User: What is the target, and where does the binder sit?

Advisor: It is a proline iminopeptidase from the Terrabacteria group. The site spans an exposed strand and neighbouring helices and loops, met by a 63-residue minibinder. All structures and outcomes here are computed, not measured.

User: The target sequence is MLRRPQGVVSLTVASSPASMVQWVAEANKLRDQLPPEVQQTLLRHEAAGTYDDPEYDAAMHVFYDRLVCRVVPNPDYVQRSFAKLAAAPEVYHTMNGPSEFHVVGTLKEWDIVDRLGEIDAPTLVTSGRFDEATPEIAGTVHRGIPGSEWVLFEESSHTPHAEEPERYLEVVADFLDRTERRALAVG

The starting binder, our first template, is SYKERAKEKLRRLLRDYDDAVIIPAEDFDFAGYLRSASSSSSVVVIIFFFGGHFFVFSFDRRR

Predicted complex (target, then binder):
């Protein structure tokens, strides 16, 4: 439940899509760039439905270590965020197996690209160069929100707040500071 | 300075996911939801997507 007493001063959209069709298409492109043995292992276990096999887990970790979080082992707070998500029943069903690749139900049709223009708050879009939320995905969000800024973290994947922590804080805090100064000048 | 205070708030917020609200993407039209909630502006919102869900972080910019 989002807090609802106050209006939104600014929005930061971090490593996030506006279209699940685009998300799946980009995920398939990234997956095609994995080593051939990794691709074959993923396909074999997916066809067999053997998502619990350690071989499948190892193949998925190649994807995760390249495109989700490149700090290995992951910092505790990254691990906790993913664990909190995995404990939710709806998440377990969505992520049963390769959820980034095989989205089911009404989620596969989720698309708010045509609604992005309704956002009138100052907006910052952030993404990583190696992000599973690819520059194409972030670019779609940026183009859809008038006046938004976009910062691409050249050494990060999906978690720049962990992969480039001081730069991420600097970029976002600078955005907040500029937004605050702009609000004071108008008011 | 405001920027340095914002960095400290952000560091805590982004490393303490207990304060994030987790919403399935299919339930979260963030464009319409954020617009419809705006009547007086004081909240900074950060959203992050993983595993079909949005993690929503927010704080009052003036606290």
């Amino acid at each position: 439940m989002l807090r609802r007493p106050q209006g939104v001063v600014s929005l930061t959209v971090a490593s996030s899509p506006a279209s699940m069709v685009q998300w799946v298409a980009e995920a398939n492109k990234l997956r095609d760039q994995l080593p051939p043995e990794v691709q074959q292992t993923l396909l074999r276990h997916e066809a067999a439905g053997t998502y619990d096999d350690p071989e499948y887990d190892a193949a998925m970790h190649v994807f995760y270590d390249r495109l989700v979080c490149r700090v290995v082992p992951n910092p505790d707070y990254v691990q906790r965020s993913f664990a909190k998500l995995a404990a939710a029943p709806e998440v377990y069903h969505t992520m049963n197996g390769p959820s980034e690749f095989h989205v089911v139900g009404t989620l596969k049709e989720w698309d708010i690209v045509d609604r992005l223009g309704e956002i009138d708050a100052p907006t910052l879009v952030t993404s990583g160069r190696f992000d599973e939320a690819t520059p194409e995905i972030a670019g779609t969000v940026h183009r859809g929100i008038p006046g938004s800024e976009w910062v691409l973290f050249e050494e990060s994947s999906h978690t720049p707040h962990a992969e480039e922590p001081e730069r991420y804080l600097e970029v976002v805090a600078d955005f907040l500071d500029r937004t605050e100064r702009r609000a004071l000048a108008v008011g | 300075s405001y920027k340095e205070r914002a960095k400290e708030k952000l560091r805590r917020l982004l490393r303490d996911y207990d304060d994030a609200v987790i919403i399935p993407a299919e339930d979260f039209d963030f464009a319409g939801y954020l617009r419809s909630a705006s009547s007086s502006s004081s909240v900074v919102v950060i959203i992050f997507f993983f595993g079909g869900h949005f993690f929503v972080f927010s704080f009052d910019r003036r606290r």

The first variant has V45Y, F49W and F54I. Binder V45 packs against target V8 and L11, F49 against the pocket around W23, and F54 against W110. What happens to the bound state?

Advisor: It is predicted to be destabilised. W49 reaches target W110, but I54 loses it, and Y45 keeps only backbone pairing. Lost packing may outweigh the gain.

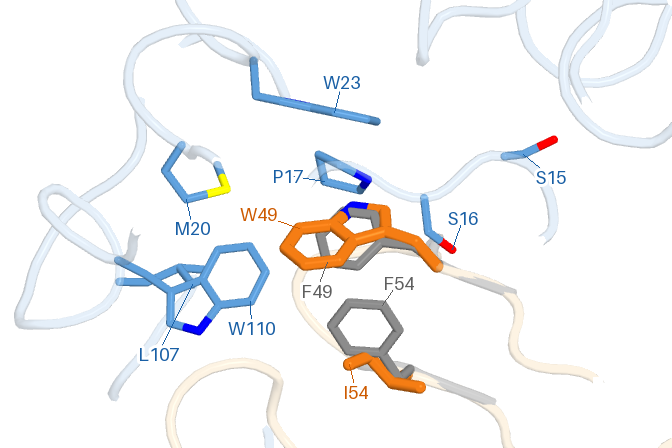
F49W and F54I near target W23 and W110, with old side chains gray, new ones orange and target residues blue. In every panel, a dashed line is a polar contact in that particular model; the description keeps to bonds found in a majority of the models.

User: Next come R15S, I46F and F55V, where the template touches target Y77 and R80, T12, and S81 and L85, respectively. How does the favourability of binding change?

Advisor: It is essentially unaffected in the predictions. S15 keeps target Y77, F46 adds A14 and Y168, and V55 keeps L85. Gains and losses may cancel.

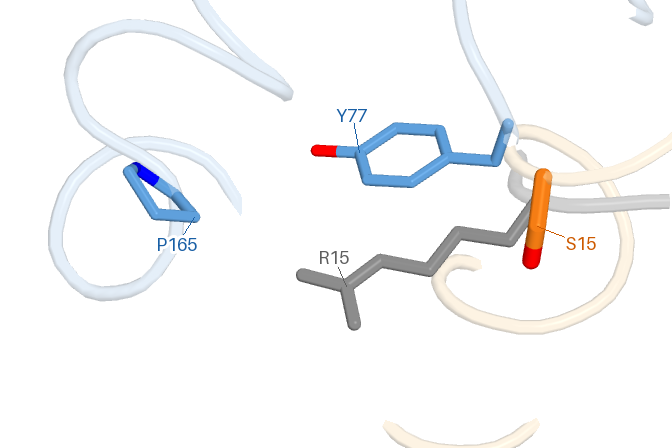
R15S beside target Y77 and P165.

User: Classify E8K, I47V and F50L. Binder E8 has no steady partner, I47 pairs with the target strand, and F50 touches target V68, F82, L85 and M95.

Advisor: Neutral for predicted affinity. V47 preserves the pairing and L50 retains target F82 and L85, which apparently suffices.

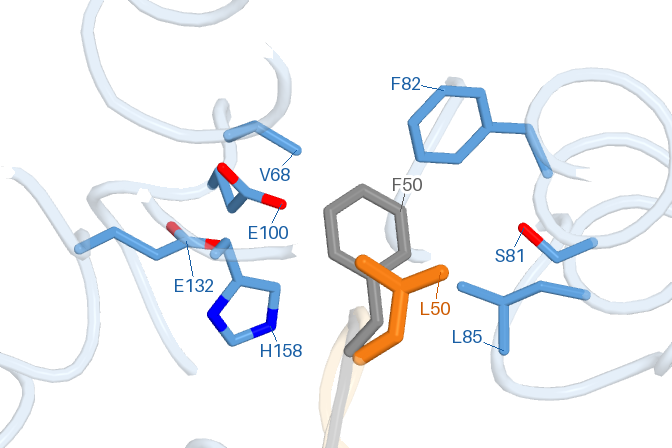
F50L near target V68, F82 and L85.

User: What about S41N, I47R and F54Y? Binder S41 grazes target G7 and V9, I47 pairs with T12 and A14, and F54 rests on W110.

Advisor: The modelled complex is destabilised. N41 and Y54 gain hydrogen bonds, but the binder shifts and R47 turns toward target H158, abandoning its strand pairing, a likely cost.

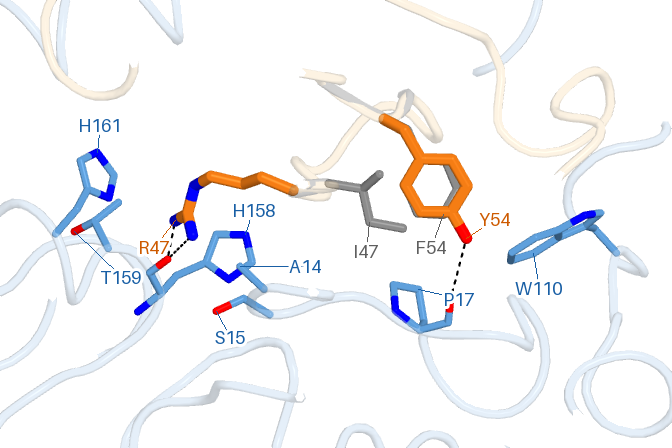
I47R and F54Y near target A14, W110 and H158.

User: How do Y17I, Y33F and V43L affect binding? Binder Y17 contacts target S81, K84 and H161, Y33 touches R4, and V43 pairs with G7 and V9.

Advisor: Predicted favourability barely moves. I17 trades the hydrogen bond to target H161 for packing on R80, F33 loses R4, and L43 stays paired. Neither tyrosine seems essential.

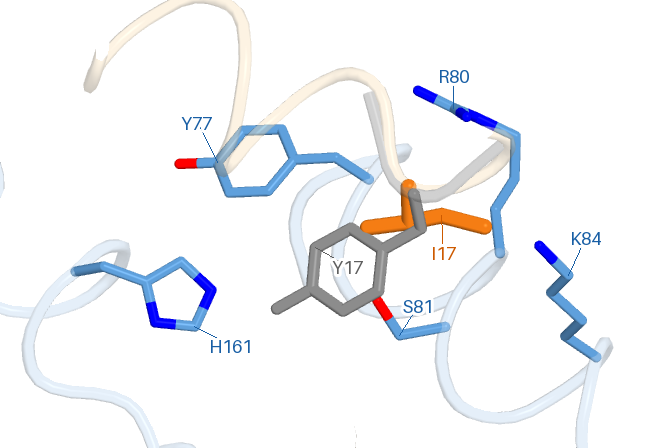
Y17I beside target R80, S81, K84 and H161.

User: How would you class K7R, S42T and I46V? Binder K7 forms a salt bridge with target E170, S42 skims the loop around G7, and I46 touches T12.

Advisor: Affinity-reducing, by prediction. T42 touches target V9 and V46 keeps T12, but R7 loses the bridge despite its charge. The binder's first helix also sheds packing, perhaps explaining the decline.

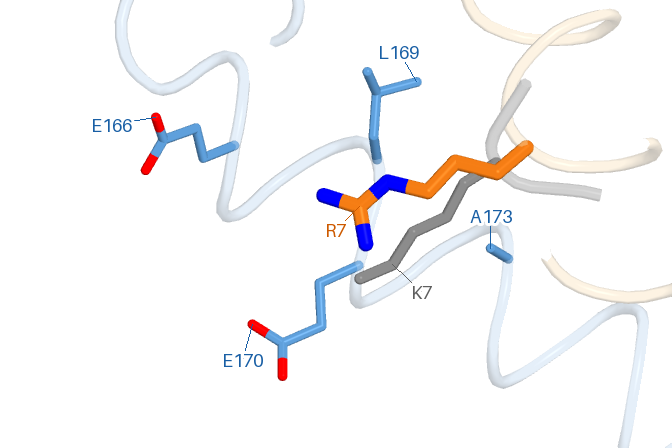
K7R near target L169, E170 and A173.

User: And R11Y, S38L and F55D? Binder R11 lies on target L169, S38 brushes G7 and V8, and F55 covers S81 and L85.

Advisor: The bound state is computed to be less stable. Y11 keeps target L169 and L38 packs against V8 and V9, but D55 loses contact. A carboxylate probably suits greasy L85 poorly, whereas valine was tolerated.

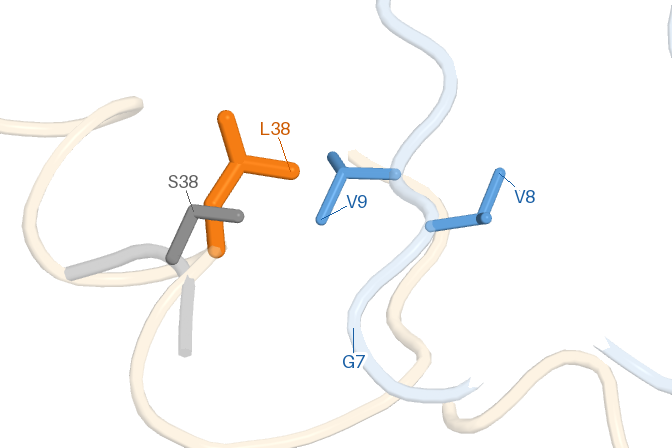
S38L beside target G7, V8 and V9.

User: Does binding change with Y2F, I22V and F30Y? Binder Y2 touches target L176, D177 and E180, I22 touches K84, and F30 touches I112, L116 and I119.

Advisor: Predicted favourability is about the same. All that packing survives. Y30 adds target W110 and a hydrogen bond to target P17's backbone, without evident benefit.

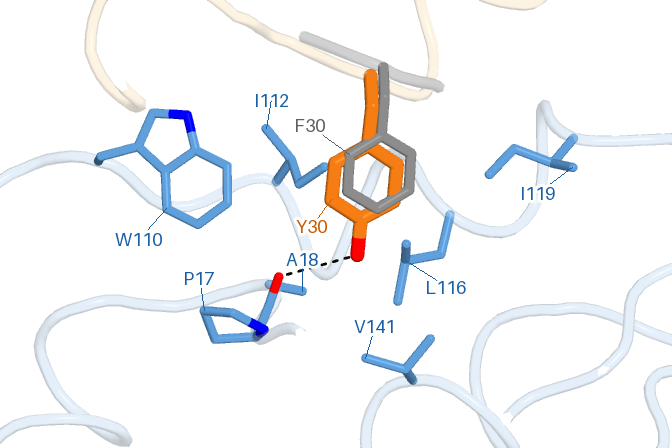
F30Y among target P17, W110, I112 and L116.

User: Classify K3N, V21I and E26T. Binder K3 bridges to target E170 and D174, V21 has no steady partner, and E26 hydrogen-bonds to T106 and L107.

Advisor: They are predicted to reduce affinity. N3 loses both bridges, T26 keeps only packing, and I21 stays unengaged. The missing polar bonds are plausible causes.

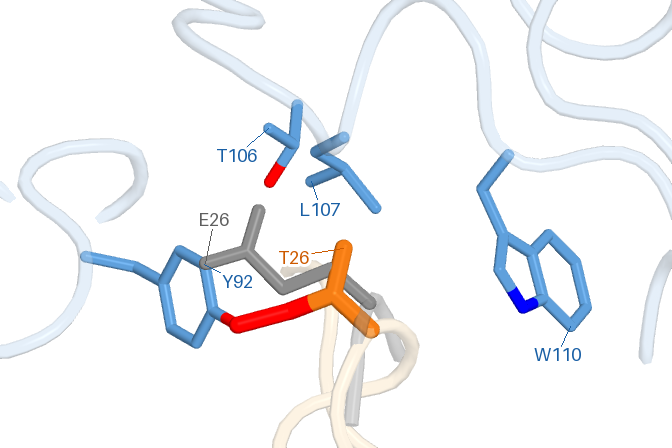
E26T beside target T106 and L107.

User: What do L14S, R35Q and V44N do to the complex? Binder L14 touches target H161 and Y168, R35 bridges to E118 near R115, and V44 touches L176.

Advisor: Its modelled stability is roughly unaltered. S14 loses target Y168 and Q35 the bridge, while N44 hydrogen-bonds to S10. Relieving repulsion from target R115 may also compensate.

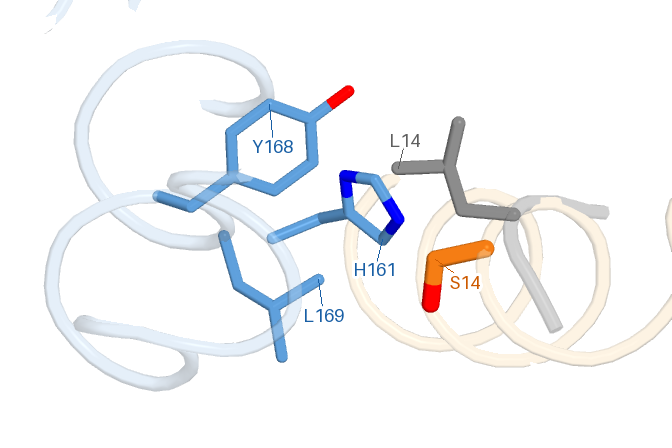
L14S near target H161 and Y168.

User: How does binding respond to R15H, F28V and R61H? Binder R15 contacts target Y77 and R80, F28 touches L2, and R61 bridges to E180.

Advisor: Predicted favourability goes down. H15 keeps its contacts, but V28 loses target L2 and H61 offers E180 only a hydrogen bond in place of the bridge. Either loss could matter.

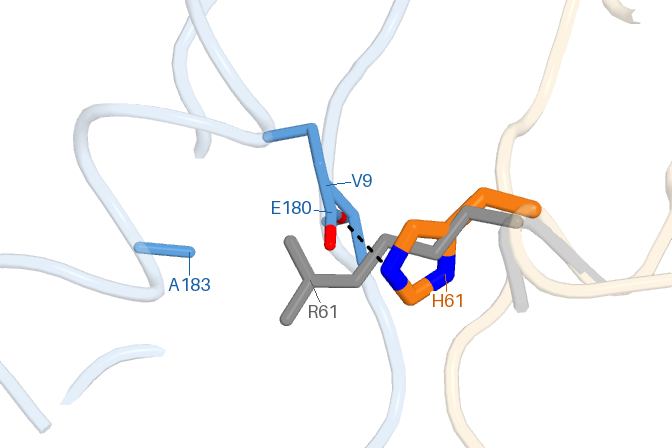
R61H beside target V9 and E180.

User: Where do F48Y, H53Y and R62N fall? Binder F48 touches target A14, S15, H158 and T159, H53 touches L85 and V91, and R62 lacks steady contacts.

Advisor: Neutral for expected affinity. Y48 hydrogen-bonds to target H158's backbone and Y53 adds M95. Ring-for-ring swaps probably preserve the fit.

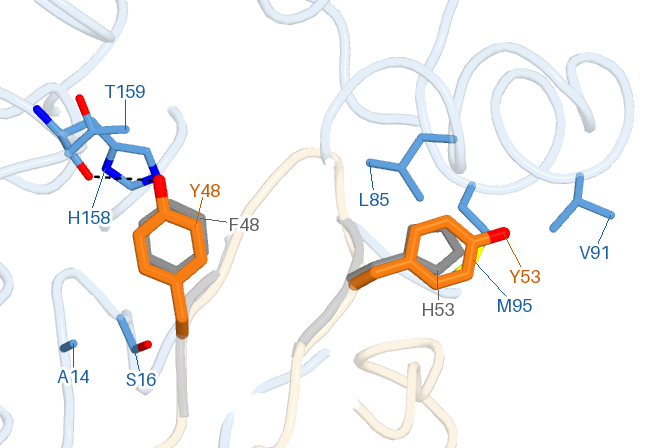
F48Y and H53Y near target L85, M95 and H158.

User: What about Y33K, F48H and G52E? Binder Y33 touches target R4, F48 lies against A14 and H158, and G52 grazes L107.

Advisor: The bound state is predicted to be greatly destabilised. K33 loses target R4, H48 packs less, and E52 sits near E100. Charge repulsion and losing a flexible loop glycine are suspects, though neither is isolated.

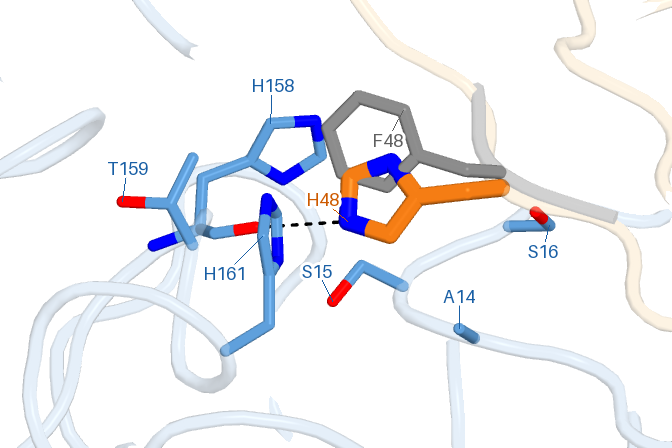
F48H near target A14, H158 and T159.

User: How is binding affected by F30Y, V45I and F48Q? Binder F30 sits against target I112, L116 and I119, V45 against V8 and L11, and F48 against A14 and H158.

Advisor: Predicted favourability goes up, and this becomes the template. Y30 adds target V13, A18 and the bond to P17; I45 keeps its contacts; Q48 trades packing for a hydrogen bond to H161. F30Y appeared earlier in a neutral variant, so the other mutations or the combination may be responsible.

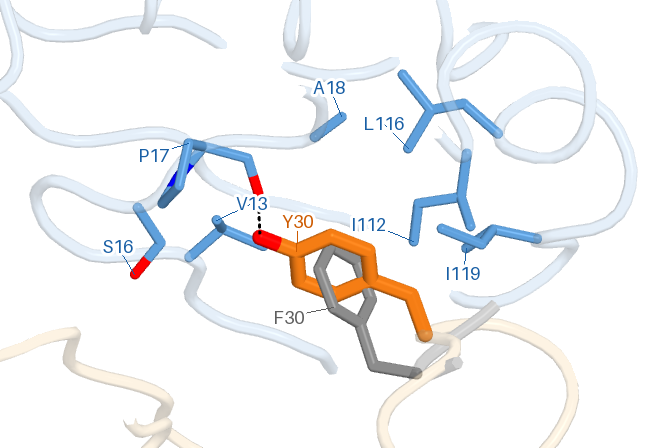
F30Y among target V13, P17, A18 and I112.

User: On this template, classify Y17P, S42G and I47V. Binder Y17 contacts target S81, K84 and H161, S42 skims G7, and I47 touches L11 while pairing with T12 and A14.

Advisor: Affinity-enhancing in the predictions, so all three carry forward. Binder P17 packs against target R80, S81 and K84, G42 forms a backbone bond with G7, and V47 touches V13. Binder Q48 loses its bond, but D16 and D18 now bridge to target R80 and K84, perhaps because proline reshapes their loop.

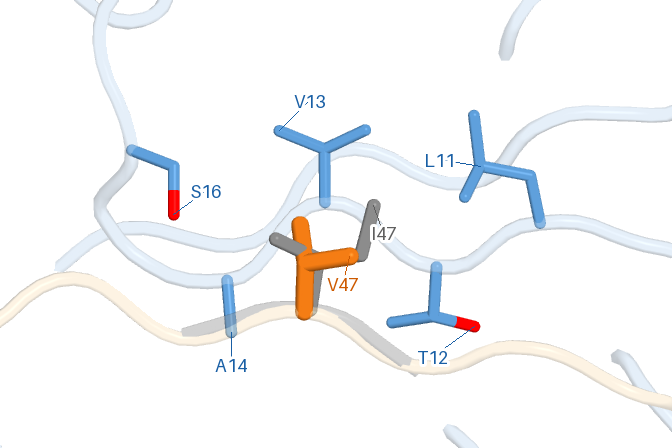
I47V beside target L11, T12, V13 and A14.

User: What do A6S, K7P and L14V do to the bound state? Binder A6 touches target A173, K7 bridges to E170, and L14 touches H161 and Y168.

Advisor: It is predicted to be destabilised. V14 moves toward target L169 and V172, while S6 and P7 lose contact. Proline probably disrupts the binder helix.

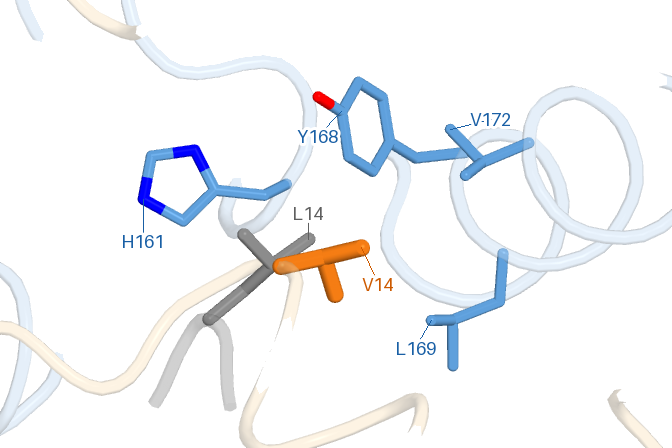
L14V near target H161, Y168, L169 and V172.

User: Which design is best overall, and what does this target want?

Advisor: The best predicted binder carries Y17P, F30Y, S42G, V45I, I47V and F48Q: SYKERAKEKLRRLLRDPDDAVIIPAEDFDYAGYLRSASSSSGVVIIVQFFGGHFFVFSFDRRR

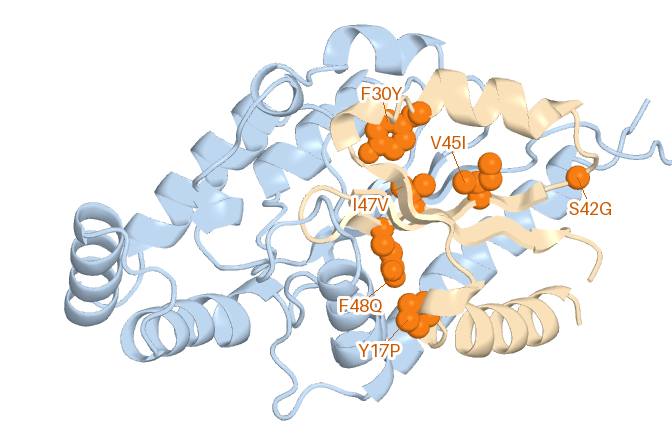
The final complex, with the target pale blue, the binder pale orange and mutated side chains as orange spheres.

The predictions favour backbone pairing from binder positions 42, 43, 45 and 47 to target G7 through A14, with branched aliphatic side chains at 45 and 47. They favour aromatics at binder 30, 49 and 54, and hydrophobes at 50 and 55 against target L85. Binder K3, K7 and R61 suit the acidic target helix carrying E170, D174 and E180, while D16 and D18, flanking proline, complement target R80 and K84.

Because mutations came in groups, the warnings are tentative: avoid proline within the binder's first helix, tyrosine at 45, arginine at 47, and acids at 52 or 55.